# Side-chain substitutions in a nanobody against an acyl-CoA thioesterase

The target was an acyl-CoA thioesterase from Bacteroidota, a type of enzyme that hydrolyses acyl-CoA thioesters. Its site spanned β-strands and adjoining loops, with a hydrophobic patch and several arginines.

Target sequence: MKSEVYEKTIQVKAEHLDALQHVNNVVFLQWVQDIAGEHWLSKSNDAFNQKFYWVVLDHHIEYKGQAFLSDSIIVKTYVERNEGVRSLRVVEFFNNDKCIVKAKTNWCLIDKARQRPTRVPKEVDDMFFTDL

Starting nanobody sequence: QVQLQESGGGLVQPGGSLRLSCAASGLTTTAYWMSWYRQAPGKERELVATTYTGIAGPQYADSVKGRFTISRDNAKNTVSLQMNSLKPEDTAVYYCNLGLVVGSETEDYWGQGTQVTVSS

Computed backbone of the complex, before any changes:
């Protein structure tokens, strides 16, 4: 199986910078959440979203480089695997073809009626993986 | 091992209030759900209120919205249920439940239950 990759480009603006004049580490986390939501909405449907929602269990973020005003950042995301109630998502940020931030996030699928974790159904695998 | 200790049940008149409390011990994670369920004689156990340690707000059964409030003290791993405007139909054994993710699956833990009786 091969993961579907979703990508977009972000232009660094003054509002993204900290006092050291590079992109604030909290802003990268906000972008991680934003692109995950965008990818999910691009693949999911209203019927599914009426029954389920996602919560974050944890993040692991590695800051390998920096981004500055007017940089063009390519952001790529994909689901690495689904296992039980978990969906492991990768988000990578590239500046000049160099990965400057890499994040892994464990998402957990919640059944709205029960308000409890539920196993990720095959329908979600079909959204994010291509069969060989 | 996770253990739950409930308190605060009792007898109260209609329109009265009670506050239930549940303390969890033995937790090794900060990502968990704490919930109150209730079971009246001859009925199935039903979810009353639940809260998650992350960002999502609390959820309530329709029958208790506006009257019950679940709150959490993360420093003490304690959840409370403030029950106001109590009615006879709220009479039940109330159970604390803790749910957490372990690996790729879930585990649930239950308290012993505490009796709430609403009667004049």
């Amino acid at each position: 199986m091969k993961s579907e990759v979703y990508e977009k480009t972000i232009q660094v603006k003054a509002e993204h910078l900290d006092a050291l004049q590079h992109v604030n580490n909290v802003v990268f986390l906000q972008w991680v959440q934003d692109i995950a939501g965008e990818h999910w909405l691009s693949k999911s449907n209203d019927a599914f979203n009426q029954k389920f929602y996602w919560v974050v269990l944890d993040h692991h973020i590695e800051y390998k480089g920096q981004a500055f005003l007017s940089d063009s950042i390519i952001v790529k995301t994909y689901v690495e695997r689904n296992e039980g109630v978990r969906s492991l998502r990768v988000v990578e940020f590239f500046n000049n073809d160099k990965c400057i931030v890499k994040a892994k996030t464990n998402w957990c699928l919640i059944d709205k009626a029960r308000q409890r974790p539920t196993r990720v159904p095959k329908e979600v695998d079909d959204m994010f993986f291509t069969d060989l | 091992q996770v253990q739950l200790q409930e308190s605060g049940g009792g007898l109260v008149q209609p329109g009265g209030s009670l506050r239930l409390s549940c303390a969890a011990s033995g937790l090794t994670t900060t990502a968990y759900w704490m919930s109150w369920y209730r079971q009246a004689p001859g009925k199935e156990r039903e979810l009353v209120a639940t809260t998650y340690t992350g960002i999502a707000g609390p959820q309530y059964a329709d029958s208790v919205k506006g009257r019950f409030t679940i709150s959490r003290d993360n420093a003490k791993n304690t959840v409370s249920l403030q029950m106001n405007s109590l009615k006879p139909e709220d009479t039940a054994v109330y159970y604390c439940n803790l749910g957490l993710v372990v690996g790729s699956e879930t585990e649930d833990y239950w308290g012993q239950g505490t009796q709430v009786t609403v009667s004049s």

All structures and outcomes here were computed, so they are plausible predictions that no measurement has verified. Numbering is sequential along each chain, not by an antibody scheme.

Initially, the binder's Trp33, in CDR1, lay against target Val55, Ile110, Arg116 and Pro117. CDR2 met target Val55, Val56 and Gln115, while CDR3 reached target residues including Val85, Arg116 and Arg119. Each mutant was compared with the template, meaning the best design up to that point.

## Aspartate in place of Val101, arginine in place of Glu105

Aspartate in place of Val101 and arginine in place of Glu105, both in CDR3, were predicted to diminish binding greatly. Val101 had rested against target Leu57, Val85 and Pro117, and Glu105 had formed a salt bridge with target Arg119. The mutant could not be placed reliably, but a charge among hydrophobic residues and repulsion between arginines were both plausible causes.

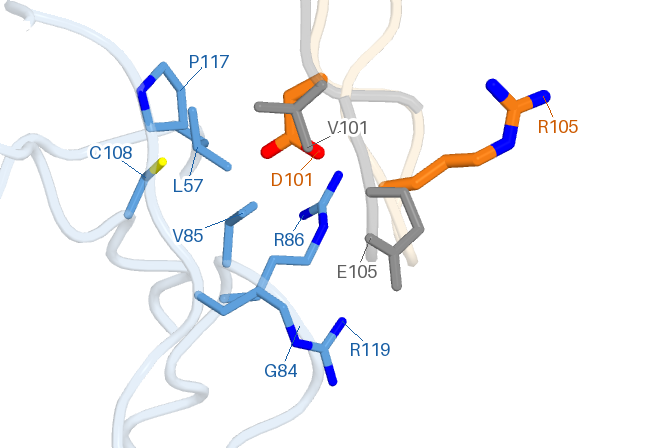
Asp101 and Arg105 (orange; old side chains gray), overlaid on the earlier pose near target Leu57, Val85, Pro117 and Arg119 (blue). Only one of the repeated predictions is pictured each time, with dashes for its possible hydrogen bonds; the text counts only contacts that most of the models share.

## Serine in place of Gly103, leucine in place of Thr106

Serine in place of Gly103 with leucine in place of Thr106 was predicted to be neutral. Ser103 kept CDR3's hydrogen bond to target Arg86, which used the binder's backbone. Leu106 touched target Arg116 as well as Pro117, but the binder's Trp33 and Ser35 lost their contacts with that arginine, perhaps cancelling any gain.

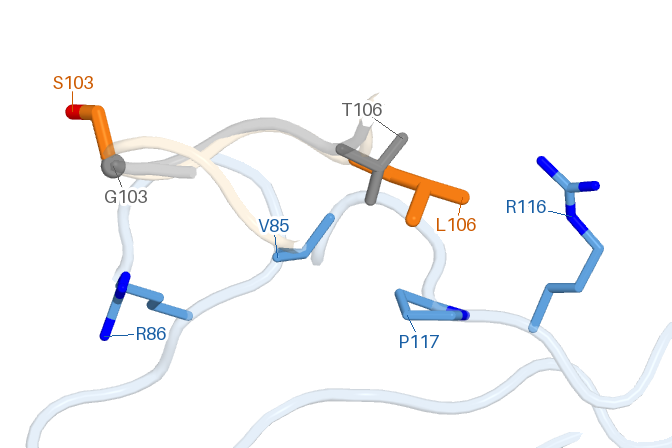
Ser103 and Leu106 beside target Val85, Arg86, Arg116 and Pro117.

## Aspartate in place of Tyr52, methionine in place of Ser104

Predicted binding diminished with aspartate in place of Tyr52 and methionine in place of Ser104. In CDR2, Tyr52 had covered target Val55 and hydrogen-bonded to the backbone of Val56. In CDR3, Ser104 had touched target Glu83 and paired backbones with Val85. No dependable pose emerged, though aspartate would be a poor partner for a valine.

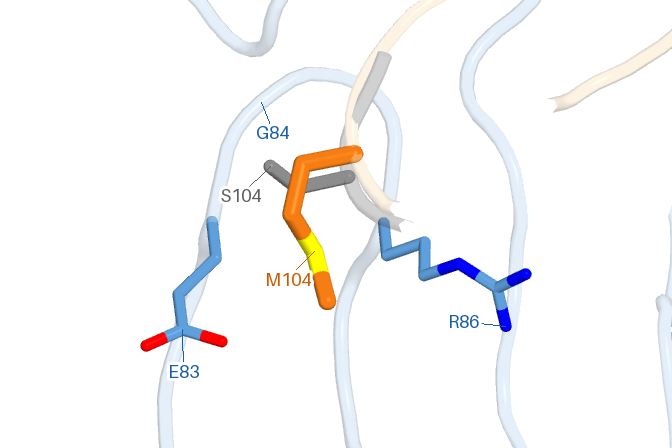
Methionine in place of Ser104, near target Glu83, Gly84 and Arg86.

## Valine in place of Ser104, glycine in place of Asp108

Valine in place of Ser104 and glycine in place of Asp108 left predicted binding about the same. Val104 preserved the backbone bond to target Val85 and touched Gly84 as well as Glu83. Gly108 gave up CDR3's salt bridge to target Arg116, so either that bridge contributed little or the valine compensated.

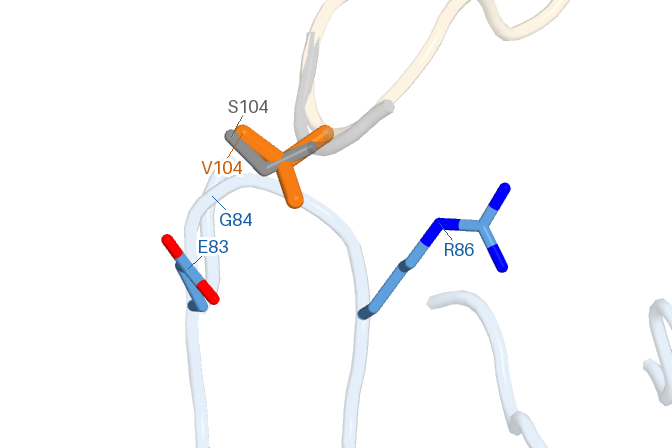
Valine in place of Ser104, near target Glu83, Gly84 and Arg86.

## Tryptophan in place of Tyr52, arginine in place of Asn97

Tryptophan in place of Tyr52 with arginine in place of Asn97 was predicted to be deleterious. The larger ring hydrogen-bonded to target Tyr53 instead of Val56 and spread from Val55 to Ile110, Gln115, Arg116 and Pro117, while the binder's Trp33, Ser35 and Thr50 lost contacts. In CDR3, Arg97 put a positive charge beside target Arg116, where asparagine had made a hydrogen bond. Repulsion or rearrangement may have outweighed the extra packing.

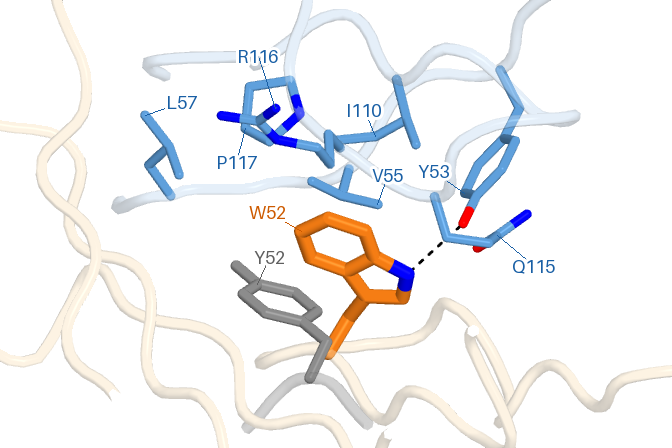
Tryptophan in place of Tyr52, among target Tyr53, Val55, Ile110 and Pro117.

## Arginine in place of Tyr52

Arginine in place of Tyr52, alone, was predicted to diminish binding. The mutant's pose was uncertain, but a flexible, charged side chain probably covered target Val55 less well than a flat ring.

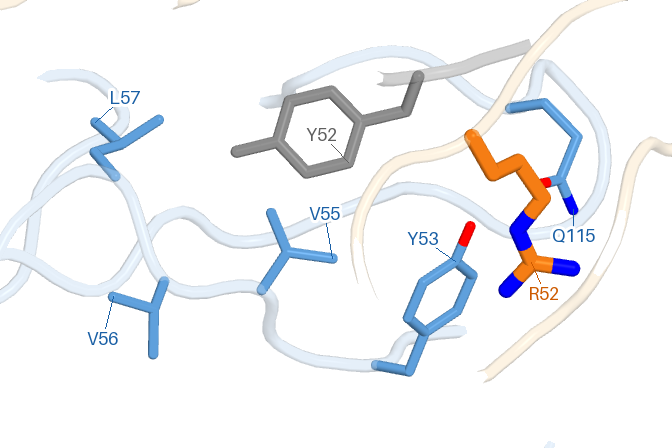
Arginine in place of Tyr52, overlaid on the earlier pose near target Val55, Val56 and Leu57.

## Leucine in place of Tyr52

Leucine in place of Tyr52 was predicted to be deleterious and gave no trustworthy pose. Hydrophobicity alone apparently could not replace what tyrosine offered at target Val55 and Val56.

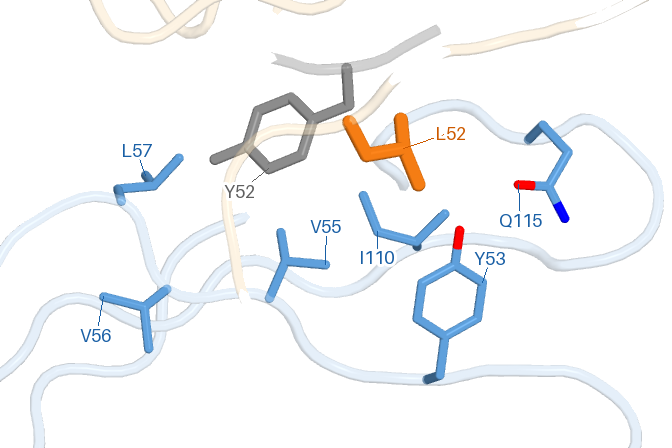
Leucine in place of Tyr52, near target Val55, Val56 and Ile110.

## Valine in place of Tyr52, asparagine in place of Gln59

With valine in place of Tyr52 and asparagine in place of Gln59, predicted binding diminished. Both substitutions shortened CDR2 side chains, which may then have fallen short of their respective target partners, Val55 and Gln115. The pose was too uncertain to confirm this.

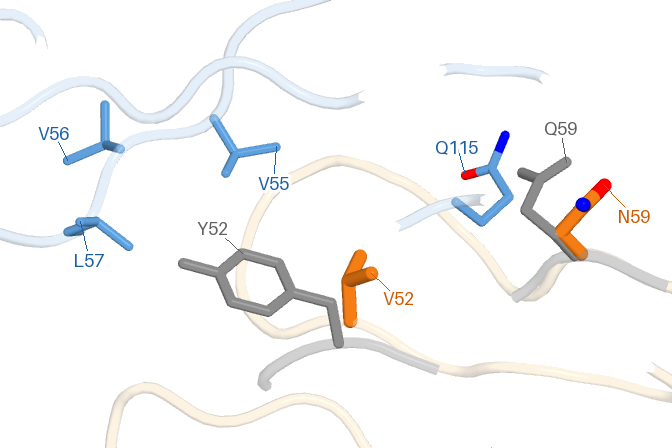
Val52 and Asn59, overlaid on the earlier pose near target Val55, Val56 and Gln115.

## Phenylalanine in place of Tyr52

Phenylalanine in place of Tyr52 was predicted to be neutral. The ring still lay on target Val55, although the hydrogen bond to Val56 was gone, suggesting that the ring mattered more than the hydroxyl. The starting design remained the template.

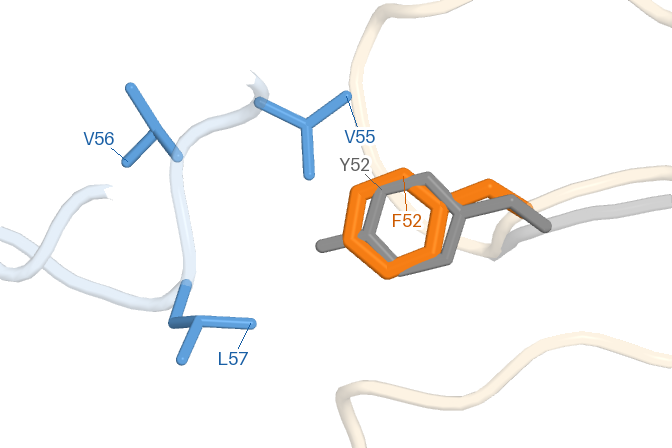
Phenylalanine in place of Tyr52, beside target Val55, Val56 and Leu57.

## Asparagine in place of Gly99

Asparagine in place of Gly99, in CDR3, was predicted to boost binding, and this mutant became the template. Glycine had grazed target Arg116, and asparagine only brushed Arg116 and Pro117. Elsewhere, the binder's Thr106 gained contact with target Val85, while its Trp33 and Ser35 lost theirs with target Arg116. Replacing a flexible glycine may have helped by settling the loop.

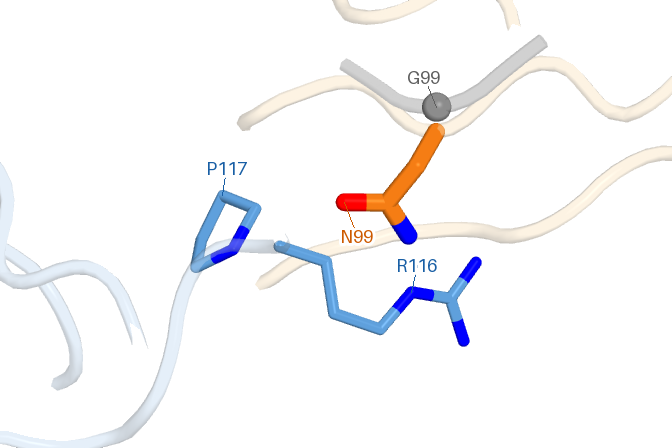
Asparagine in place of Gly99, near target Arg116 and Pro117.

## Glycine in place of Ala56

Glycine in place of Ala56, in CDR2, made no appreciable difference to predicted binding and was not kept. The alanine's glancing contact with target Val55 disappeared, apparently at little cost.

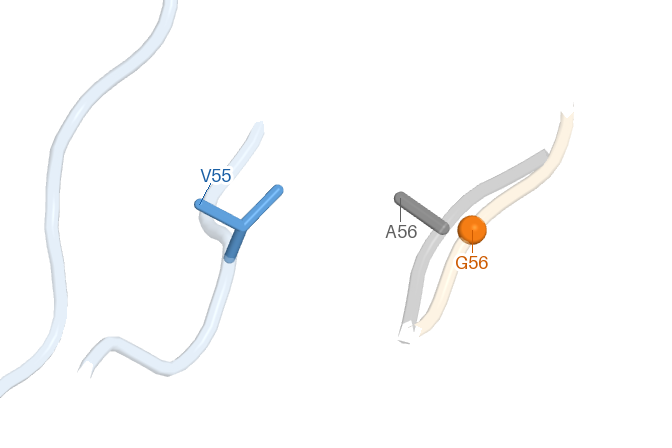
Glycine in place of Ala56, near target Val55.

## Phenylalanine in place of Tyr52, aspartate in place of Asn99

Phenylalanine in place of Tyr52 with aspartate in place of Asn99 was predicted to be deleterious. Asp99 gained a salt bridge to target Arg116, but Phe52 lacked the bond to target Val56, and the binder's Leu47 lost contact with target Gln115. Phenylalanine's earlier neutrality cast suspicion on aspartate, whose charge is costly to strip of water, although the template had since changed.

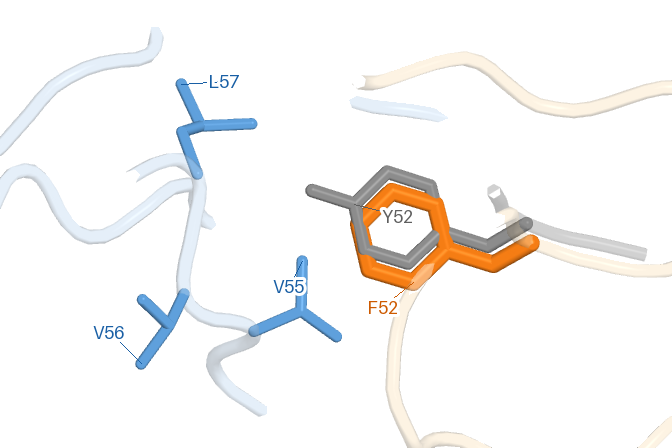
Phenylalanine in place of Tyr52, with target Val55, Val56 and Leu57.

## Valine in place of Thr29, serine in place of Thr53

Valine in place of Thr29 (CDR1) and serine in place of Thr53 (CDR2) were together predicted to be beneficial, and both entered the template. Neither position touched the target consistently before or after, so the contacts did not explain the gain.

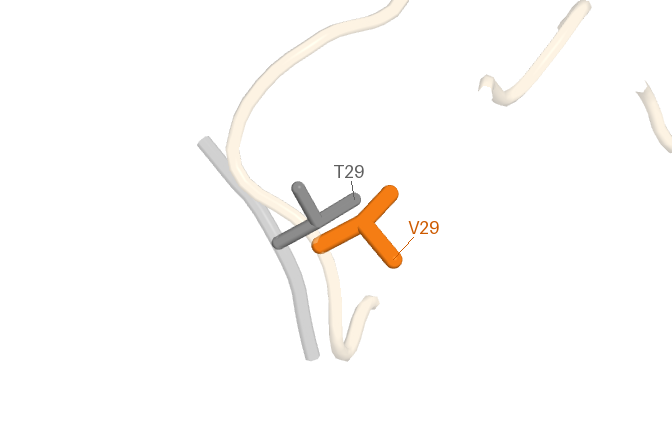
Valine in place of Thr29, with no target residue close enough to draw.

## Asparagine in place of Tyr52, serine in place of Val101

Asparagine in place of Tyr52 and serine in place of Val101 were predicted to diminish binding sharply. In the template, Tyr52 covered target Val55, and Val101 lightly touched target Leu57, Val85, Arg86, Cys108 and Pro117. No reliable pose resulted, but small polar side chains probably suited these largely nonpolar surfaces poorly.

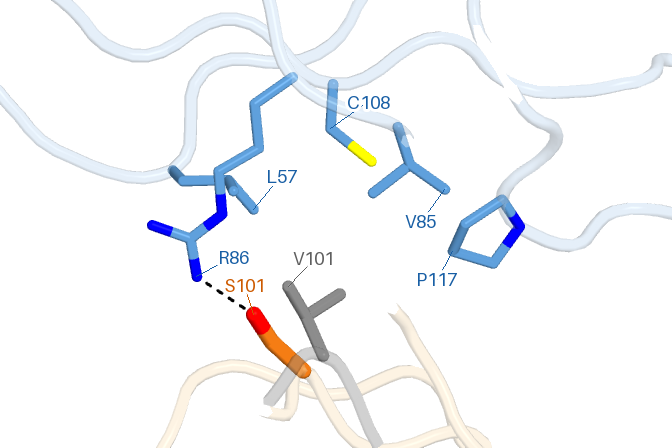
Serine in place of Val101, near target Leu57, Val85, Cys108 and Pro117.

## Phenylalanine in place of Val101, glutamine in place of Gly103

Phenylalanine in place of Val101 with glutamine in place of Gly103 was predicted to be strongly deleterious, leaving the pose unresolved. The ring may have been too bulky beside target Leu57, or glutamine may have disturbed the backbone that bonded to target Arg86.

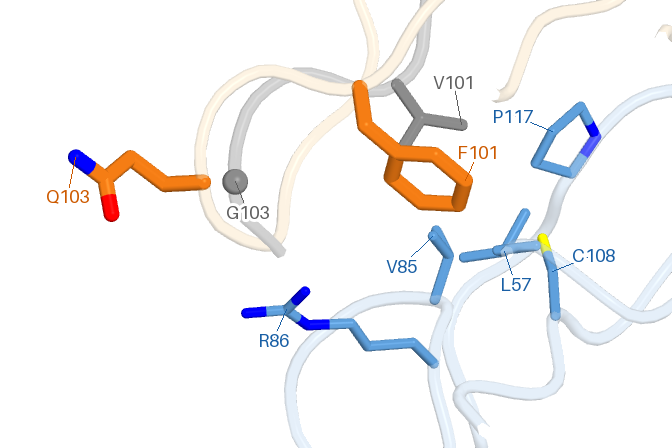
Phe101 and Gln103 near target Leu57, Val85, Arg86 and Pro117.

## Glutamine in place of Asn99

Glutamine in place of Asn99 was predicted to be neutral, so asparagine stayed. The longer amide sat more firmly against target Arg116 and Pro117 and hydrogen-bonded to the arginine. The cost of ordering a more flexible side chain may have offset those contacts.

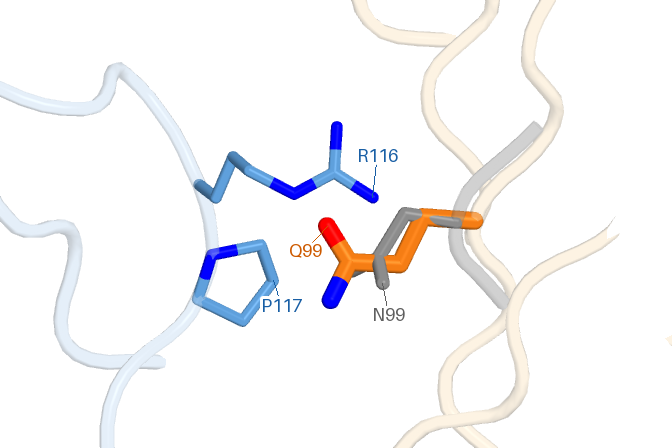
Glutamine in place of Asn99, beside target Arg116 and Pro117.

## Glutamate in place of Ile55, alanine in place of Leu100

Glutamate in place of Ile55 (CDR2) and alanine in place of Leu100 (CDR3) were predicted to boost binding, and both were carried forward. Neither position made a persistent target contact in either design, leaving the cause open. Added negative charge might have suited this arginine-rich site, but neither substitution was tested alone.

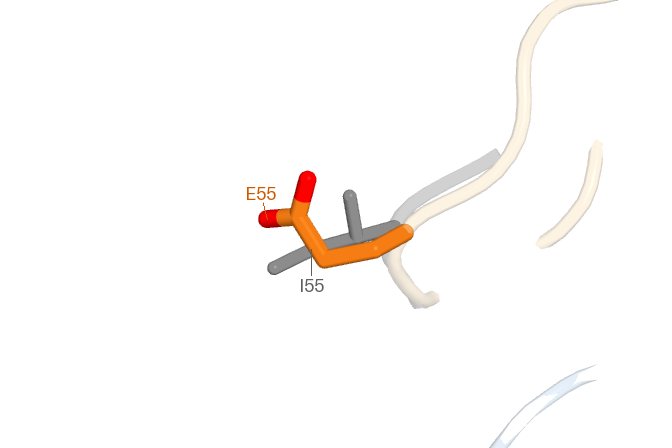
Glutamate in place of Ile55, with no target residue close enough to draw.

## Isoleucine in place of Trp33, tyrosine in place of Glu105

Predicted binding diminished with isoleucine in place of Trp33 and tyrosine in place of Glu105. The smaller Ile33 touched target Arg116 and Pro117 but no longer reached Val55 or Ile110. Tyr105 forfeited the salt bridge to target Arg119 and found no steady partner. Either loss could have been responsible.

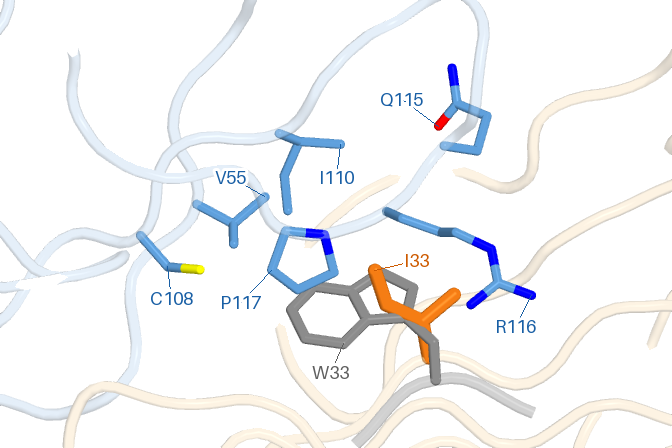
Isoleucine in place of Trp33, near target Val55, Ile110, Arg116 and Pro117.

## The final design

The best design carried valine in place of Thr29, serine in place of Thr53, glutamate in place of Ile55, asparagine in place of Gly99 and alanine in place of Leu100. It was predicted to bind far better than the starting nanobody, with moderate confidence in the modelled interface.

Final sequence: QVQLQESGGGLVQPGGSLRLSCAASGLTVTAYWMSWYRQAPGKERELVATTYSGEAGPQYADSVKGRFTISRDNAKNTVSLQMNSLKPEDTAVYYCNLNAVVGSETEDYWGQGTQVTVSS

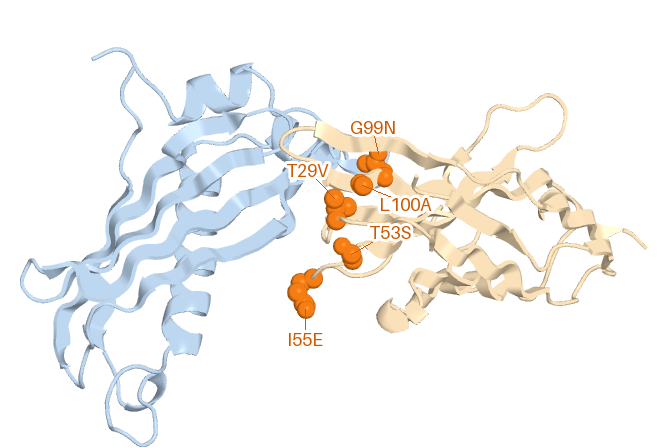
The final complex, with the target pale blue, the binder pale orange and the substituted side chains as orange spheres.

## What this target wants from a binder

The predictions favored aromatic cover for the hydrophobic strands: binder Trp33 over target Val55, Ile110 and Pro117, and Tyr52 on target Val55. Phenylalanine was tolerated at binder position 52 when introduced alone, whereas every mutant with another replacement there fared worse.

In CDR3, they favored a compact hydrophobic Val101 near target Leu57, a small residue at 103, backbone pairing between position 104 and target Val85, and Glu105 opposite target Arg119. Much of this evidence came from paired substitutions. Target Arg116 was met by the binder's Tyr37, Asn97, a neutral amide at 99 and the possibly dispensable Asp108, while binder Leu47, Thr50 and Gln59 lay against target Gln115.

The predictions argued against placing positive charges beside the target's arginines, and against polar or bulky residues at binder position 101. Extra contacts did not guarantee improvement. The predicted gains came from loop positions that touched the target lightly or had no steady contact, with the main contact residues left in place.